Variants of a minibinder against a MIP18 family-like protein

The target was a MIP18 family-like domain-containing protein from Hyphomicrobiales.

Target sequence: MSFPARLQIEADIRAALHAVIDPELGFNIVDLGMVYAIGVDDEGAAAIVMTTTTRFCPASGLLQDAVTKRAGAVPGVTAVTVELCYDPPWGPEMMSPEVSAQF

Starting binder sequence: QSFSNYLFMGPDQLMALLLRSGEYSLREAVRAFGSPDPDELERFARRVERNGGVDRRLRRAVRRFARRLRKFSPRVRRMFQQEARDFADYVQ

Computed backbone of the complex, before any changes:
């Protein structure tokens, strides 16, 4: 797979993750700034590094499952790994301006 | 949008911005980001942090990425290190 094609798949994954809603704040995880990194290898295996708004969020398993499902539905994705990362810890400054304005 | 604050950029995007700064060569960038040793990227990120010729937000983003890379599982870390090498091969 070409490098530009991998970048397009990354962009498509990020777009698809707008459908994943954080149950605590009620906004999508992309606009909340909870998606820290997306990578796609030569074979279409995707890695998504994300966080939660608190370190021991009880919804983390549901969020990871939803991310896996949405990313896996993107054409060209052959496998999905979702990894939680708390460095840096999430804070309100990570939200998009549109979401931030709701507070 | 969210890409403009550098928090969510992969190694290819960070390398590209460092090249555009005029302060680093592709060879320097891939030696750091593509190294199997995360200490290489961390040492490089500290040098970038001291370089006033690089935009302050980009310096911070490179340092944060270096810290995150150390925290990833070995498999995910290797995926991003390989992405850096593939980017370098693509741009020559």
């Amino acid at each position: 797979m070409s490098f530009p094609a991998r970048l397009q798949i990354e962009a498509d994954i990020r777009a698809a993750l707008h459908a994943v809603i954080d149950p605590e704040l009620g906004f999508n995880i992309v606009d909340l700034g909870m998606v820290y990194a997306i990578g796609v290898d030569d074979e279409g295996a995707a890695a998504i590094v994300m966080t939660t708004t608190t370190r021991f969020c009880p919804a983390s398993g549901l969020l990871q499952d939803a991310v896996t499902k949405r990313a896996g539905a993107v054409p060209g994705v052959t496998a999905v790994t979702v990894e939680l990362c708390y460095d840096p810890p999430w804070g309100p400054e990570m939200m998009s301006p549109e979401v931030s304005a709701q507070f | 949008q969210s890409f403009s604050n550098y928090l969510f950029m992969g190694p290819d995007q960070l390398m590209a911005l460092l090249l555009r700064s005029g302060e680093y060569s592709l060879r320097e960038a891939v030696r750091a980001f593509g190294s199997p040793d995360p200490d290489e990227l961390e040492r490089f990120a500290r040098r970038v942090e001291r370089n006033g010729g690089v935009d302050r937000r980009l310096r911070r983003a490179v340092r944060r990425f270096a810290r995150r890379l150390r925290k990833f599982s070995p498999r995910v870390r290797r995926m991003f290190q390989q992405e850096a090498r593939d980017f370098a091969d693509y741009v020559q």

Nothing was measured experimentally; all structures and effects on binding were computed.

Our read on R64F was a probable gain in predicted affinity, and it became the incumbent. Arg64, in binder helix 5, had only grazed target Pro88. The phenylalanine found no steady partner, and binder Arg67 lost its salt bridge to target Asp87, so the contacts did not explain the gain.

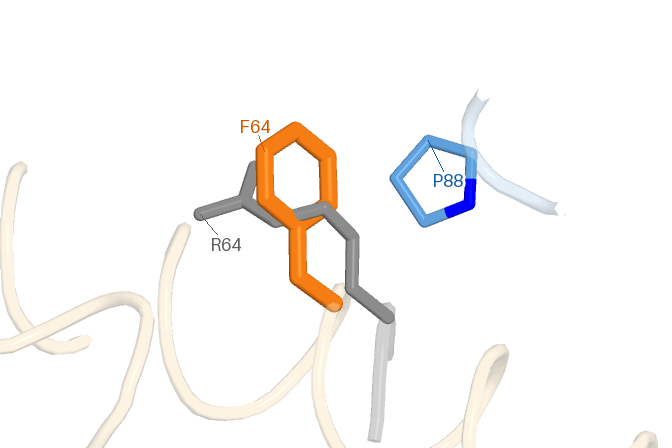
R64F near target Pro88, with the old side chain in gray, the new one in orange and the target in blue. Each close-up shows one of several predicted models, with close polar atoms joined by dashes; the description keeps to bonds found in a majority of the models.

In the computational screen, F80P was predicted to weaken binding greatly, and it was discarded. Phe80, in binder helix 6, had rested on target strand residues Ala37, Ile38 and Gly39, whereas the variant could not be placed reliably on the target. Proline lacks the amide hydrogen that a helix needs and may have distorted this one.

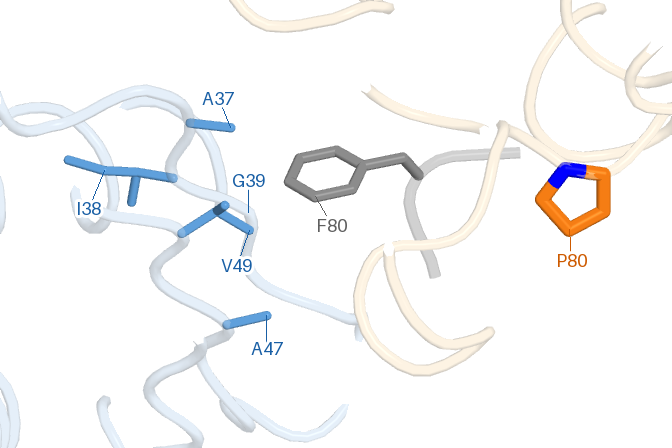
F80P laid onto the incumbent's pose, beside target Ala37, Ile38 and Gly39.

Variant K71R was classed as likely to preserve predicted affinity, and the incumbent stood. At this helix 5 position, lysine and arginine both lay against target Asp87 and formed a salt bridge with it, as suits two long, positive side chains. Binder Arg67 regained its own bridge to Asp87 and met target Pro88, without evident benefit.

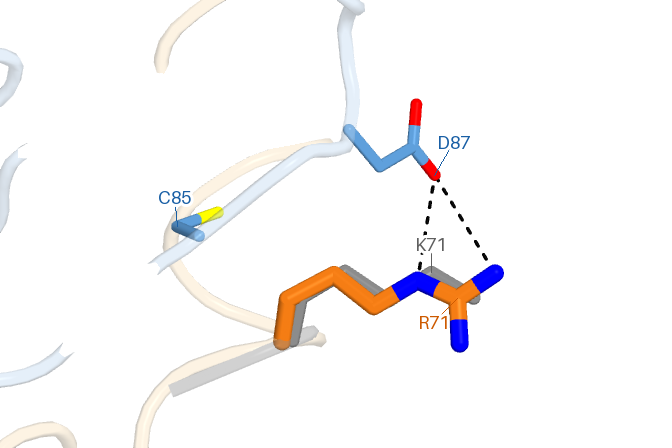
K71R with target Cys85 and Asp87.

For F8N/K71H, the modelling pointed to a gain in affinity, and both substitutions were carried forward. Phe8, in binder helix 1, had contacted target Gly33, Tyr36 and Met94; asparagine instead lay against target Arg14 and made a backbone hydrogen bond to it. Binder His71 still touched target Asp87 without a salt bridge, while binder Arg67 gained that bridge and a contact with target Pro88. Neither substitution could be credited alone.

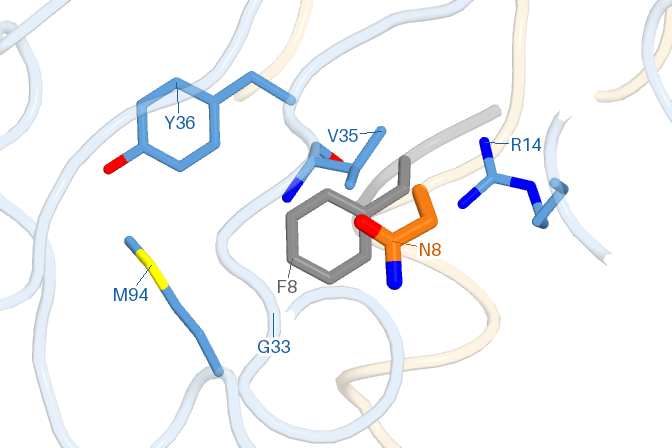
F8N with target Arg14, Gly33, Tyr36 and Met94.

The screen predicted weaker binding for E83D/Y90R, which was set aside. In binder helix 6, Asp83 stayed against target Phe3 and near the like charge of Glu10, adding a salt bridge to target Arg6. Binder Tyr90 had covered target Phe3 and Pro4, which arginine scarcely reached. Lost aromatic packing may have outweighed the new bridge, although binder Asn8 also lost its backbone hydrogen bond to target Arg14.

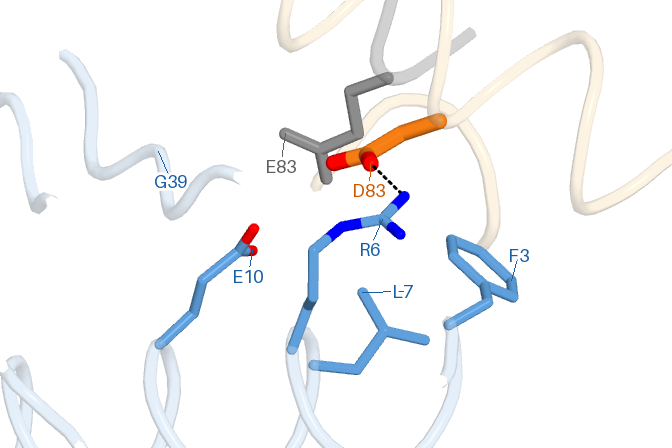
E83D with target Phe3, Arg6 and Glu10.

Variant D12E was annotated as neutral for predicted affinity and was not adopted. The longer side chain, in binder helix 2, moved from target Phe3 to target Leu7 but remained close to target Glu10. Trading one contact for another while keeping the like charge presumably left the balance unchanged.

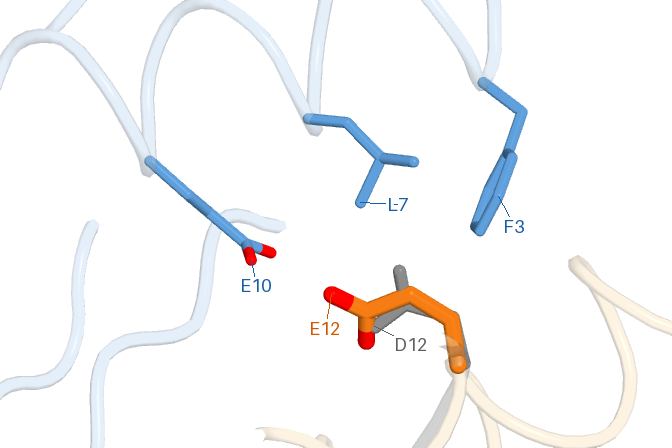
D12E with target Phe3, Leu7 and Glu10.

Our reading of N8Y was a probable loss of modelled affinity, so the binder kept Asn8. Tyrosine gave up the packing and backbone hydrogen bond at target Arg14, settling against target Gly33 and Val35 and bonding to the Gly33 backbone. Like the original phenylalanine, it lay by that loop, which suggested that a small polar residue engaging Arg14 served better than a ring.

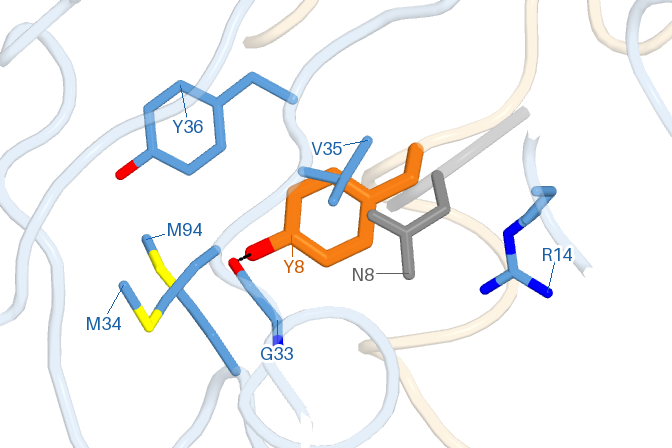
N8Y with target Arg14, Gly33 and Val35.

In the screen, R67L was predicted to leave binding about the same, and the incumbent was retained. Arg67, in binder helix 5, had bridged to target Asp87 and leaned on Pro88, whereas leucine only brushed them. The salt bridge apparently contributed little, as is common when water competes for both charges.

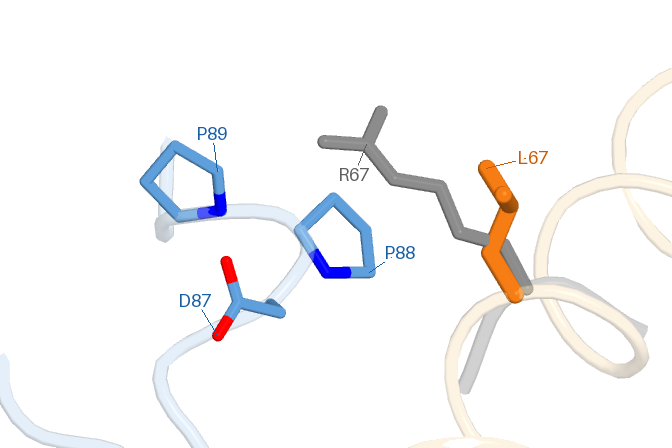
R67L with target Asp87, Pro88 and Pro89.

Variant F80Q was predicted to be strongly affinity-enhancing and became the incumbent. Where the ring had lain across target Ala37, Ile38 and Gly39, glutamine made a hydrogen bond to the Ile38 backbone. An amide can satisfy a strand's exposed polar groups while, unlike proline, remaining at ease in a helix, which may explain the result. Wider changes may also have mattered: binder Phe72 gained target Tyr36 and Cys85, and binder Ser4 bonded to the backbone of target Met94. Some contacts were given up, including the bond from binder Arg68 to the backbone of target Tyr36.

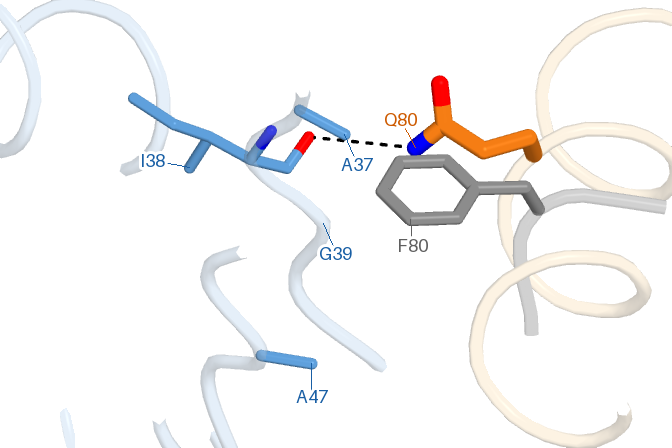
F80Q with target Ala37, Ile38 and Gly39.

For H71R, the computed verdict was a large loss of affinity, and the binder kept His71. Arginine preserved the contact with target Asp87 and added a salt bridge. Far along the chain, however, binder Ser2 and Phe3 left target Pro97 and Glu93, and binder Asn8 lost a hydrogen bond to target Arg14. Accommodating the longer side chain may have shifted the binder at the expense of its amino-terminal contacts.

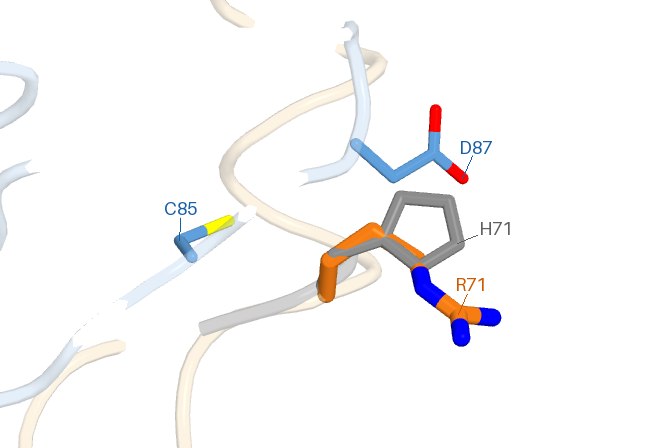
H71R with target Cys85 and Asp87.

The screen predicted that R68M/S73A would weaken binding, and the pair was dropped. In binder helix 5, Met68 lay against target Tyr36 and Pro88 as arginine had. In the following loop, Ala73 replaced serine's side-chain hydrogen bond to target Glu83 with one from its backbone. Despite new polar contacts elsewhere, binder Ser4 lost its bonds to the target backbone at Met94 and Ser96, and binder Phe72 left target Cys85. Either substitution could have been responsible.

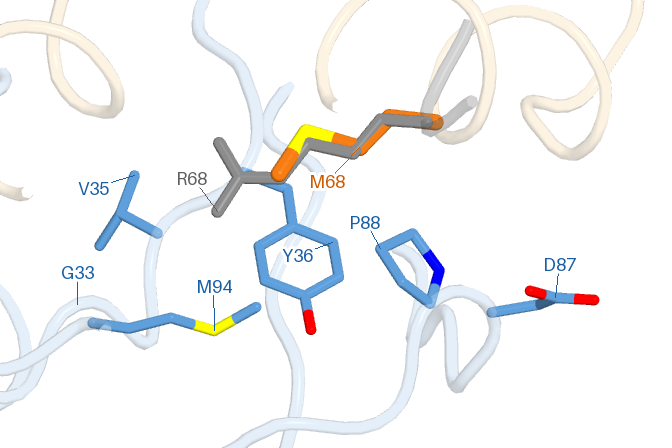
R68M with target Tyr36, Asp87 and Pro88.

Variant L7I/D86M was annotated as lowering predicted affinity and was not kept. In binder helix 1, isoleucine retained leucine's contact with target Met94. In helix 6, Met86 touched target Phe3 and Arg6 but could not replace aspartate's salt bridge to Arg6. That lost charge pair was one plausible cause; another was a disturbed amino terminus, where binder Ser2, Phe3 and Ser4 all lost contacts.

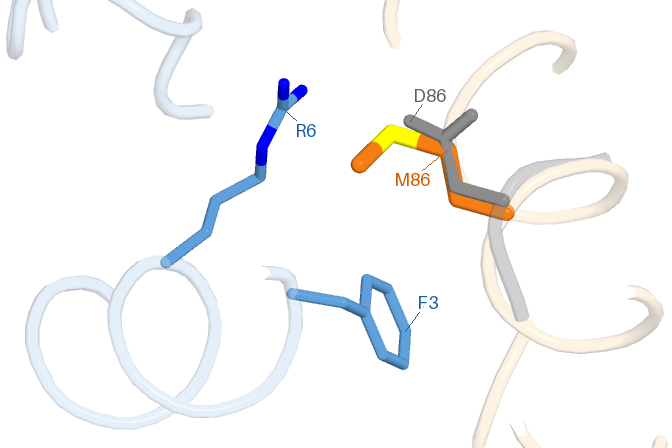
D86M with target Phe3 and Arg6.

We read L7M/E83Q as a probable loss in predicted affinity, leaving the incumbent in place. Binder Gln83 turned a like-charge approach to target Glu10 into a hydrogen bond, but no longer rested on target Phe3 and Leu7. Binder Met7 left target Met94 and only skimmed Glu93. Any electrostatic relief seemed insufficient to pay for the lost packing, though the two substitutions were not separated.

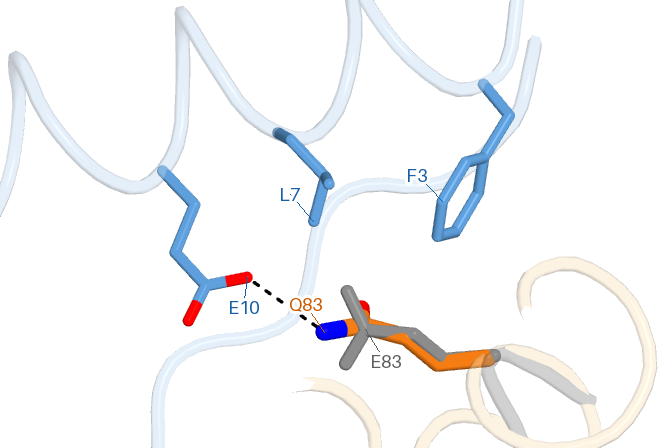
E83Q with target Phe3, Leu7 and Glu10.

In the screen, R67I/R68V was predicted to weaken binding sharply and was rejected. The local partners were unchanged: target Pro88 for both positions, and target Tyr36 for position 68. Elsewhere, binder Phe3 left target Glu93, and binder Ser4 lost its bonds to the target backbone. Adjacent beta-branched residues suit a helix poorly and may have strained helix 5. The earlier tolerance of R67L cast more suspicion on position 68, without isolating it.

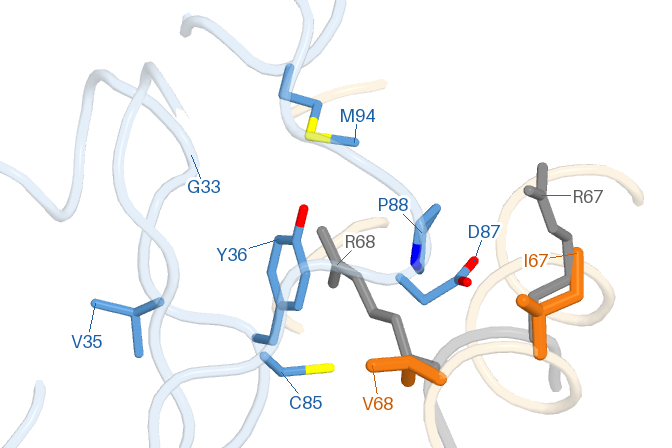
R67I and R68V with target Tyr36, Asp87 and Pro88.

Variant F3Y/F64L was computed to be affinity-lowering, and both phenylalanines stayed. In the incumbent, binder Phe64 had come to span target Pro88 and Met94, whereas leucine reached only Pro88. Binder Phe3 had lain against target Glu93, which tyrosine merely grazed, and binder Asn8 also lost contacts with target Arg14. Looser packing at either substituted site could have accounted for the result.

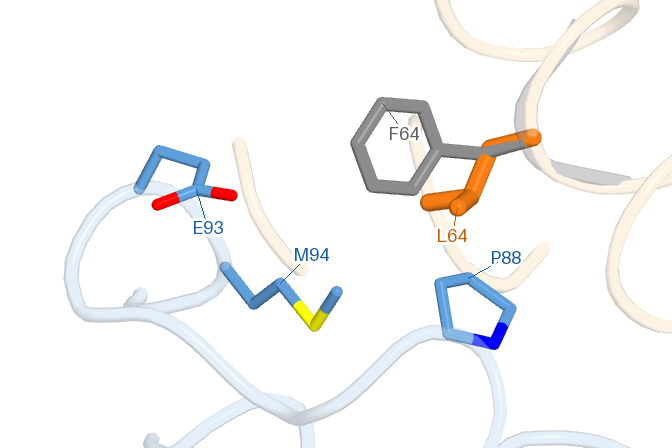
F64L with target Pro88, Glu93 and Met94.

Our read on E83A was a probable drop in modelled affinity, so the binder kept Glu83. Alanine removed the like charge near target Glu10, but lost target Leu7 and hardly reached target Phe3. Binder Ser4 and Asn8 lost hydrogen bonds as well. The packing supplied by glutamate's methylene groups appeared to be worth more than its charge cost, consistent with the paired variants carrying aspartate or glutamine.

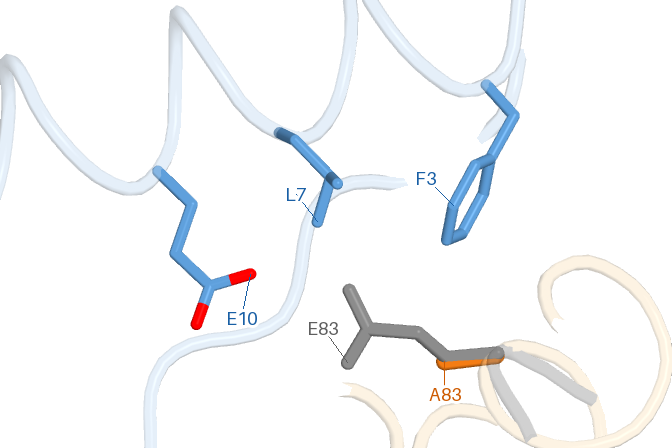
E83A with target Phe3, Leu7 and Glu10.

The screen predicted much weaker binding for Y90R alone, and it was discarded. This time arginine did lie against target Phe3 and Pro4, as tyrosine had, while distant contacts were both gained and lost. A flexible, charged chain was probably a poor replacement for a ring on this nonpolar patch, and it may also have contributed to the result for E83D/Y90R.

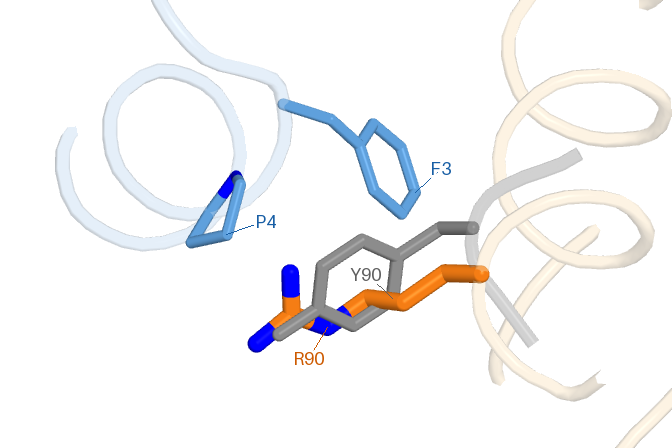
Y90R with target Phe3 and Pro4.

The best design overall carried F8N/R64F/K71H/F80Q. It had a confidently modelled interface and was predicted to bind far better than the starting binder.

Final binder sequence: QSFSNYLNMGPDQLMALLLRSGEYSLREAVRAFGSPDPDELERFARRVERNGGVDRRLRRAVRFFARRLRHFSPRVRRMQQQEARDFADYVQ

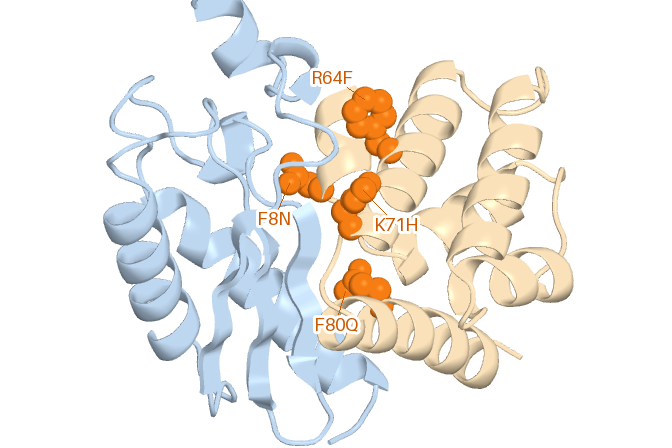
The final complex, with the target in pale blue, the binder in pale orange and side chains that differ from the start as orange spheres.

Against this target, the predictions most clearly favored glutamine at binder position 80, within hydrogen-bonding reach of the target's Ile38 backbone. Along the target's first helix, they favored an aromatic ring at binder position 90 over Phe3 and Pro4, glutamate at 83 against Phe3 and Leu7, and asparagine at 8 beside Arg14. Near the target's Asp87, Pro88 and Met94, they favored histidine at binder position 71 and phenylalanine at 64. Paired substitutions gave less certain support for keeping binder Phe3, Leu7, Arg68 and Ser73, and for an acid at 86 facing target Arg6. Binder positions 12 and 67 tolerated the single substitutions tried.

The predictions disfavored proline at binder position 80, arginine at 90 or in place of His71, tyrosine at 8, alanine at 83, and a beta-branched pair at 67 and 68. Adding a salt bridge or removing a like charge was no guarantee of a predicted gain, particularly when packing or the binder's amino-terminal contacts were lost along the way.